Interviewer: What is the target, and where does the binder sit?

Designer: It is a STAS/SEC14 domain-containing protein from Fulvivirga. The site combines loops and helices, offering hydrophobic side chains and polar groups to a 66-residue helical minibinder. All structures and binding effects here are computed, with no experimental test.

Interviewer: The target sequence is: MRLFSHEKLTISVEETQGLKYIKEEWSGILTSTIFHKLIYQSLDIYKKELKALKGKNDHFLLLADVSKLELISSKDIEWLTDEINPKYEELGFTKQAVIVPKSQMAQTTVAEYEGQTGGFDTKMFTDELAAKRWFLSLKNEE

The starting binder is: SEREALERFIALFREFAREFRRKHGGKFGGDERKFRYVAALRFLAQYIDRLDEKILKAFLRWFESL

What does K57V+E64L do?

Designer: Predicted binding is much weaker. Binder Lys57 originally touches target Ile29, and binder Glu64 hydrogen-bonds to the target's Met105 backbone. The variant has no reliable placement, so its contacts are unknown.

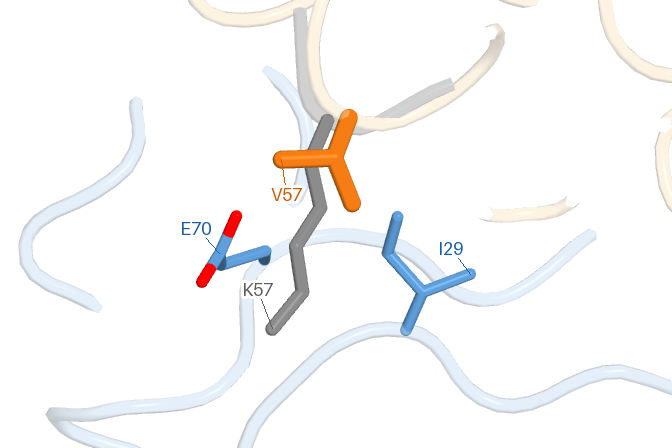
K57V beside target Ile29 and Glu70, with the old side chain gray, the new orange and target residues blue. Each close-up shows one of several predicted models, with close polar atoms joined by dashes; the text goes by what most predictions agree on, which may be fewer bonds.

Interviewer: And R33N+Y37E+A40S+L44Q?

Designer: A large predicted loss. The original residues meet target Gln104, Met105 and Leu71. Polar replacements may cover the latter two poorly, though no dependable complex emerges.

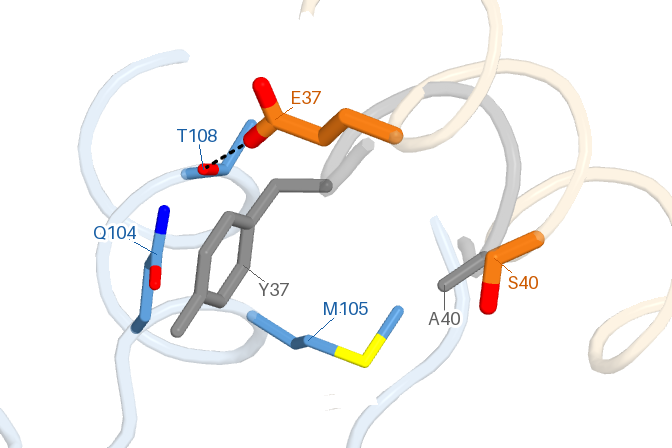
Y37E+A40S near target Gln104, Met105 and Thr108.

Interviewer: What about A40H+L44I?

Designer: Predicted affinity decreases sharply. Binder Ala40 and Leu44 rest against target Met105 and Leu71, respectively. Added bulk and altered branching might fit badly, but the new arrangement is uncertain.

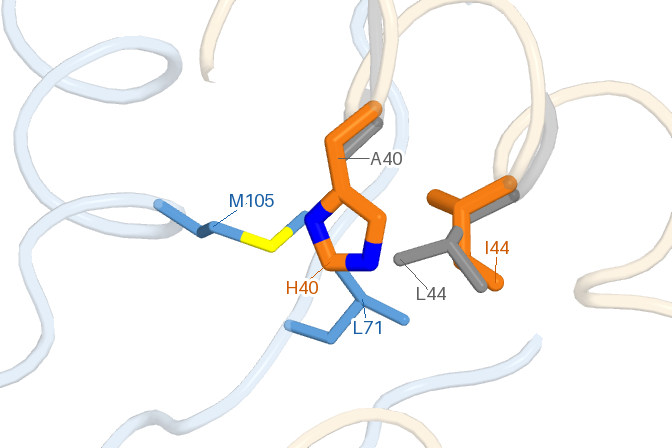
A40H+L44I near target Leu71 and Met105.

Interviewer: How does R33G+Y37F+L44W+L56F fare?

Designer: It is predicted to impair binding greatly, and its docking is unresolved. Glycine cannot supply binder Arg33's hydrogen bond to target Gln104, and may also loosen the helix.

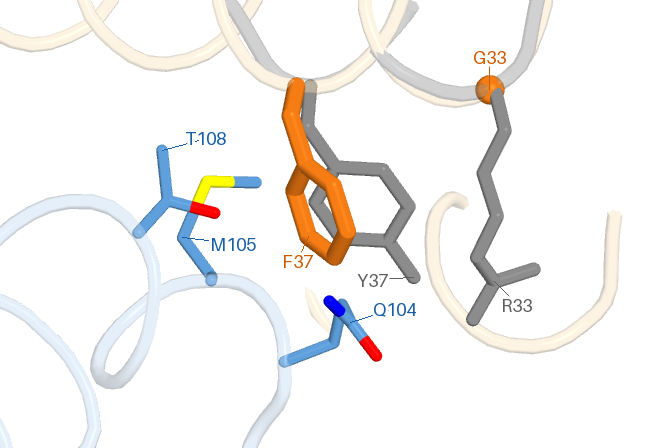
R33G+Y37F overlaid on the earlier pose, near target Gln104 and Met105.

Interviewer: And L41R+I48F+D49M+F63Y?

Designer: The predicted effect is strongly negative. Binder Ile48 originally nestles against target Ile29, Leu71 and Ile72, while binder Asp49 hydrogen-bonds to target Ser32. Disturbing either could matter, but no trustworthy structure settles it.

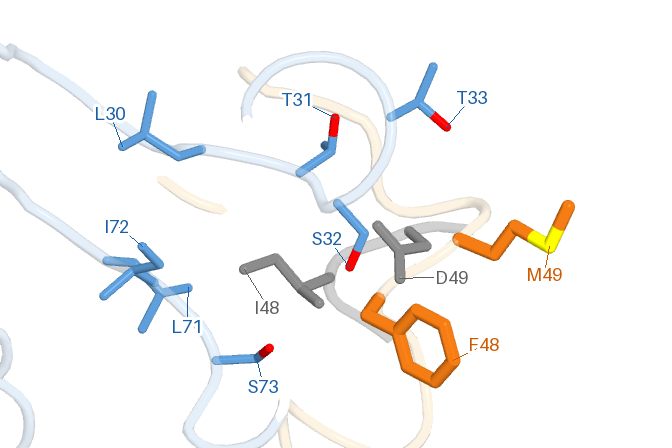
I48F+D49M overlaid on the earlier pose, near target Ser32, Leu71 and Ile72.

Interviewer: What happens with A40L+L41W+L56Y+E64I?

Designer: Predicted binding is far weaker, with no clear binding mode. Three side chains that touch target Met105, Thr108 or Ile29 grow larger, so crowding is plausible.

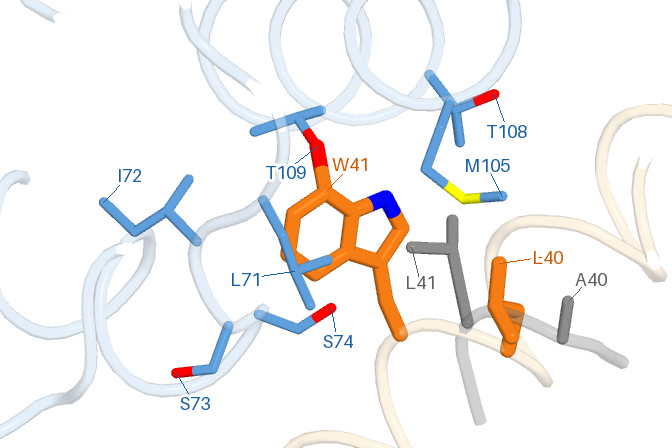
A40L+L41W near target Met105, Thr108 and Thr109.

Interviewer: And with E53T+L56R+K57R+L60Y?

Designer: A large predicted loss. All four original residues touch target Ile29, and binder Glu53 pairs with target Lys8. Losing that salt bridge and two leucines may hurt, though the variant cannot be placed reliably.

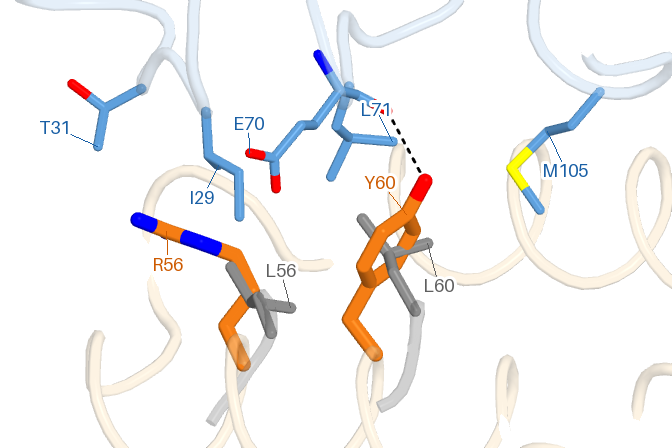
L56R+L60Y near target Ile29 and Met105.

Interviewer: How about Y37F+L60F?

Designer: Predicted affinity decreases greatly. Both original residues lie against target Met105. The placement becomes uncertain, leaving the missing hydroxyl and the added ring as possible causes.

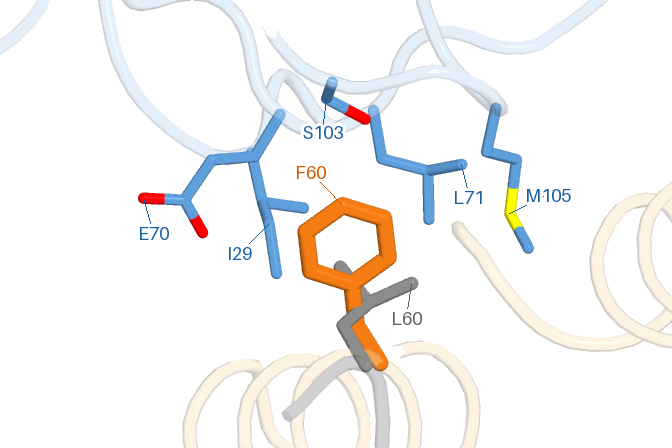
L60F near target Ile29 and Met105.

Interviewer: And D49T+E64S?

Designer: The predicted effect is strongly negative. The binder's original acids hydrogen-bond to target Ser32 and Met105. Small neutral replacements may not sustain those bonds, but no credible complex shows this. The starting design remains the running best.

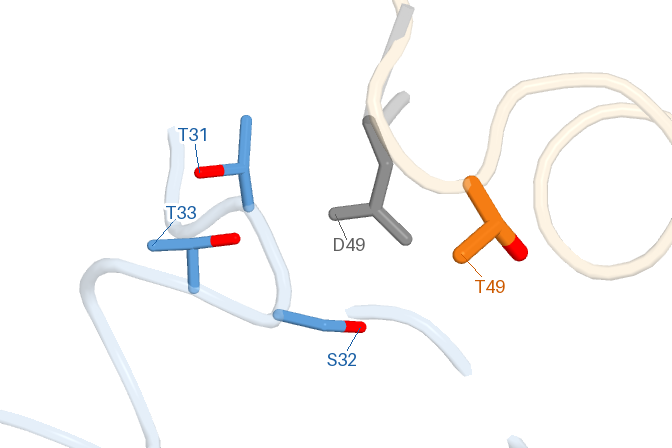
D49T near target Thr31, Ser32 and Thr33.

Interviewer: What does K27E+A45S+D49E+K57R do?

Designer: It is predicted to improve binding and becomes the running best. Binder Ser45 adds a hydrogen bond to the target's Ser74 backbone, and binder Arg57 gains a salt bridge with target Glu70, despite nearby target Lys8. The longer binder Glu49 keeps the bonds to target Ser32 and reaches Thr31, while binder position 27 makes no lasting contact. The new polar links may help, but no edit is isolated.

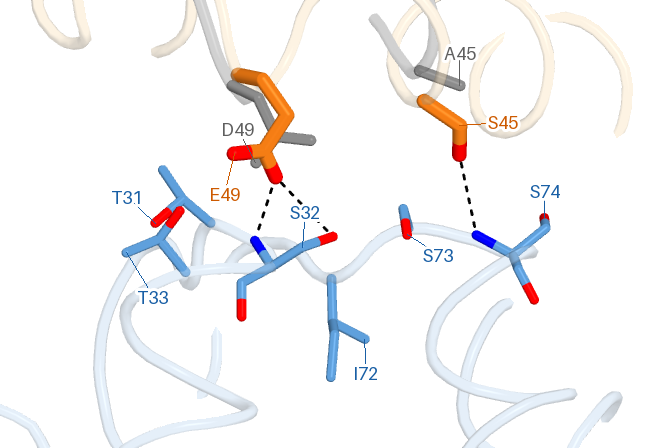
A45S+D49E near target Thr31, Ser32 and Ser74.

Interviewer: From there, what about Y37A+L44Y?

Designer: Predicted binding is about the same, so neither edit is kept. Binder Ala37 gives up target Gln104 and Met105, retaining Thr108. Binder Tyr44 keeps target Leu71 and adds Met105 and a hydrogen bond to the Ile72 backbone, possibly compensating.

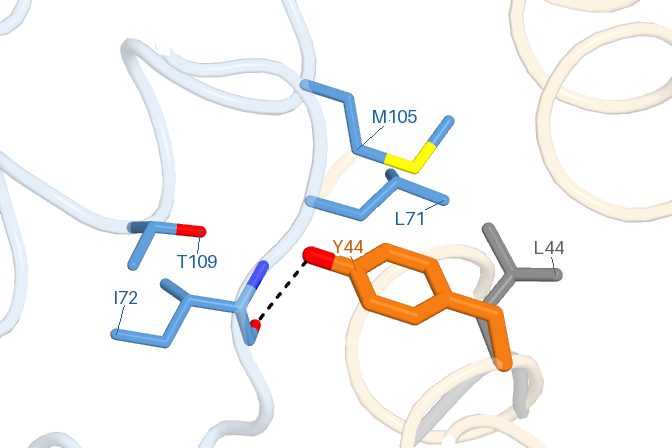
L44Y near target Leu71, Ile72 and Met105.

Interviewer: And F9L+L41N?

Designer: Predicted affinity increases, and both edits carry forward. Binder Leu41 lies against target Met105, Thr108 and Thr109. Asparagine instead hydrogen-bonds to the target's Ile72 and Ser74 backbones and its Ser74 and Thr109 side chains. An amide both donates and accepts hydrogen bonds, which may suit this pocket. Meanwhile, binder Ser45 loses its contacts and binder Glu49 gains bonds to target Thr33. Binder position 9 is off the interface but could contribute indirectly.

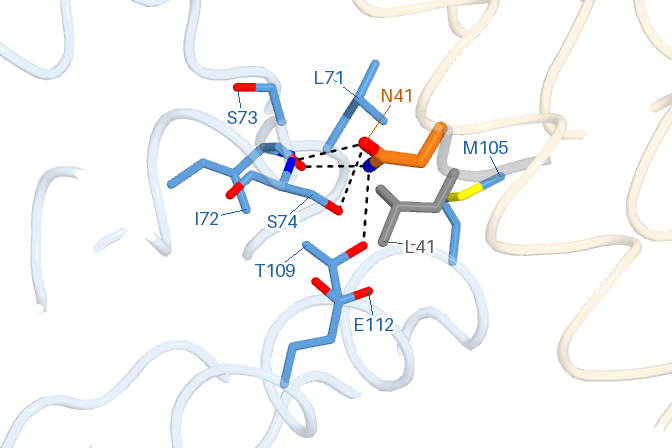
L41N near target Ile72, Ser74 and Thr109.

Interviewer: How does E27K+N41L+E49D+L51V compare?

Designer: Predicted affinity is essentially unchanged, and the running best stays. The bonds from binder Asn41 vanish, but leucine's packing returns, binder Ser45 regains target Ser74, and binder Arg42 pairs with target Glu112. Asparagine therefore seems to be only one workable option.

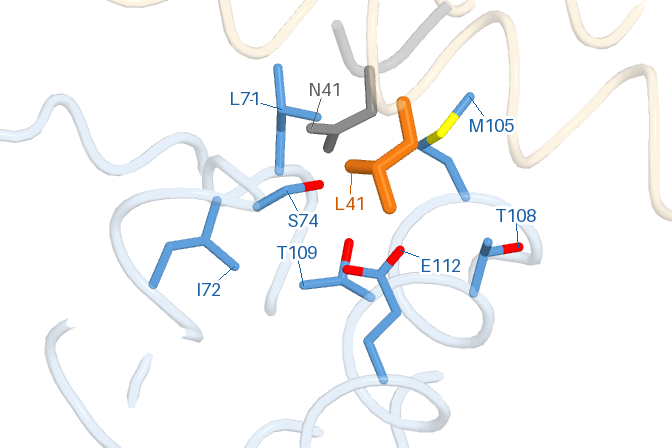
N41L near target Met105, Thr108 and Thr109.

Interviewer: What about E49I+E64N?

Designer: A large predicted loss. Binder Ile49 touches target Ser32 but lacks glutamate's hydrogen bonds to Ser32 and Thr33, a plausible cost. Binder Asn64 loses the bond to target Met105, and binder Arg33 its bond to target Gln104.

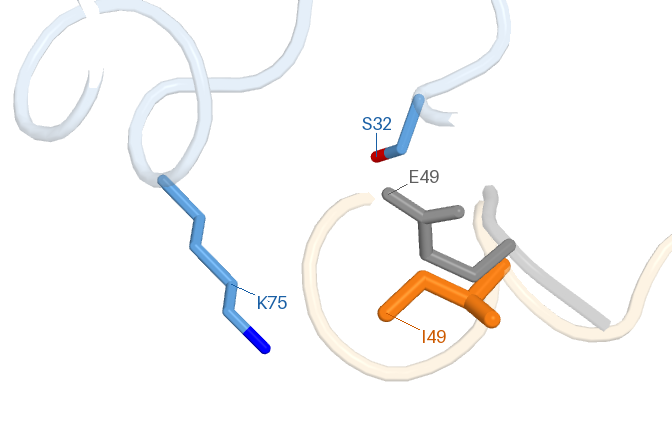
E49I near target Ser32 and Lys75, with the old binder overlaid on the new pose.

Interviewer: And Y37F+L44M+E53D+R57M?

Designer: Predicted binding is much weaker. Most contacts survive, but binder Met57 cannot form arginine's salt bridge with target Glu70. That may contribute, although the contacts do not fully explain so large a drop.

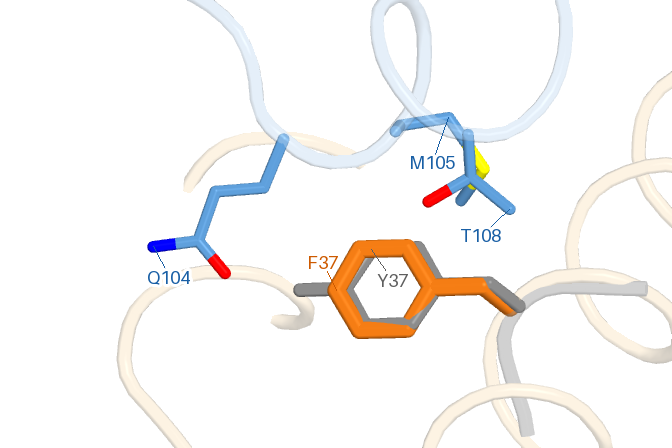
Y37F near target Gln104, Met105 and Thr108.

Interviewer: What comes of E49R+E53K+R57V+F63A?

Designer: It is predicted to impair binding severely, leaving no convincing placement. The edits remove the binder's charged partners for target Lys8 and Glu70, along with the acid that bonds to target Ser32 and Thr33. Any of these could matter.

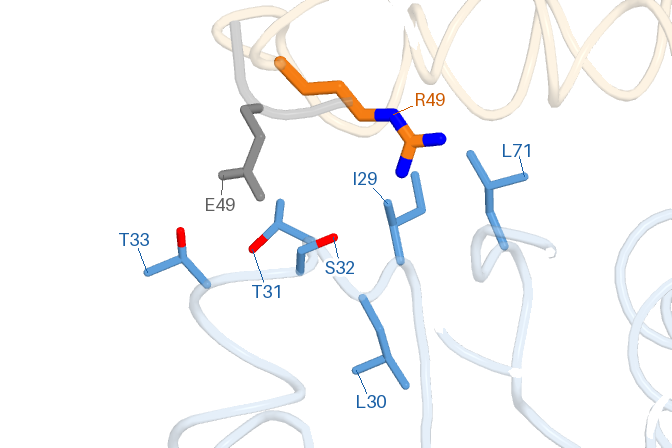
E49R overlaid on the earlier pose, near target Thr31, Ser32 and Thr33.

Interviewer: And K34R+D52A+F63L+E64D?

Designer: The predicted effect is positive, making this the running best. Binder Arg34 forms a salt bridge with target Glu112, where lysine has no steady contact, and binder Val38 also meets that glutamate. This may outweigh the fading contacts of binder positions 63 and 64 with target Met105. Binder position 52 stays off the interface, and individual contributions are unresolved.

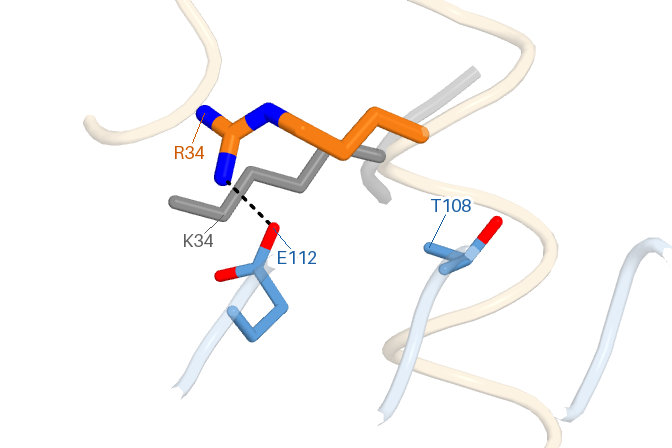
K34R near target Thr108 and Glu112.

Interviewer: What about A40L+N41D+E49L+L56M?

Designer: Predicted affinity decreases steeply. Aspartate lacks the hydrogen-bond donor of binder Asn41, and leucine cannot reproduce binder Glu49's bonds to target Ser32 and Thr33. Both explanations are inferences, since the variant's position is uncertain.

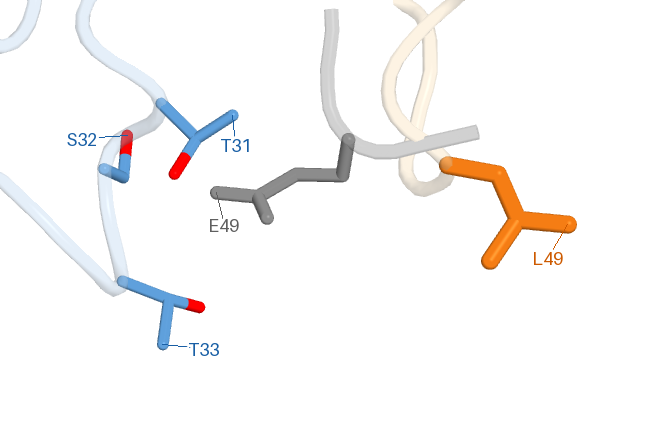
E49L overlaid on the earlier pose, near target Thr31, Ser32 and Thr33.

Interviewer: Which design is best overall?

Designer: The one carrying F9L+K27E+K34R+L41N+A45S+D49E+D52A+K57R+F63L+E64D. Its predicted binding is far stronger than the starting design's, and its interface is modeled with confidence.

Its sequence is: SEREALERLIALFREFAREFRRKHGGEFGGDERRFRYVAANRFLSQYIERLAEKILRAFLRWLDSL

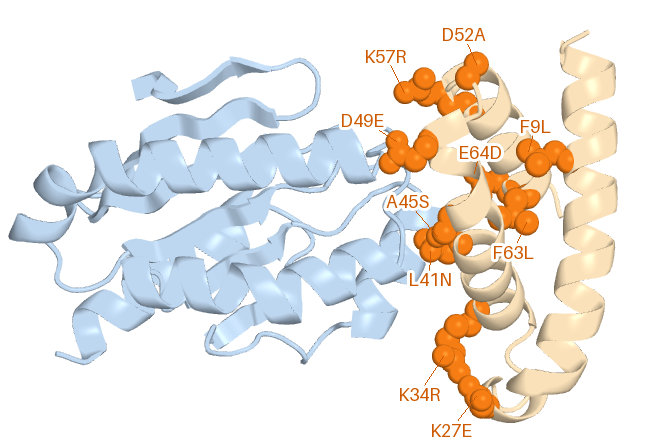
The final complex, with the target pale blue, the binder pale orange and side chains that differ from the start as orange spheres.

Interviewer: So what does this target want from a binder?

Designer: The predictions favor hydrophobic cover over target Ile29, Leu71 and Met105, supplied by binder Tyr37, Leu44, Ile48, Leu56 and Leu60. They also favor an acid at binder position 49, accepting hydrogen bonds around target Ser32. Binder position 41 can offer an amide to target Ile72, Ser74 and Thr109, although leucine does comparably alongside other edits.

Around these, the favored design pairs binder Arg34 with target Glu112, binder Glu53 with target Lys8, and binder Arg57 with target Glu70, while binder Arg33 hydrogen-bonds to target Gln104.

The predictions argue against removing the acid at binder position 49, giving up those salt bridges, or loading the hydrophobic face with charge or several larger side chains. Because every variant combines edits, these are patterns rather than rules for single residues.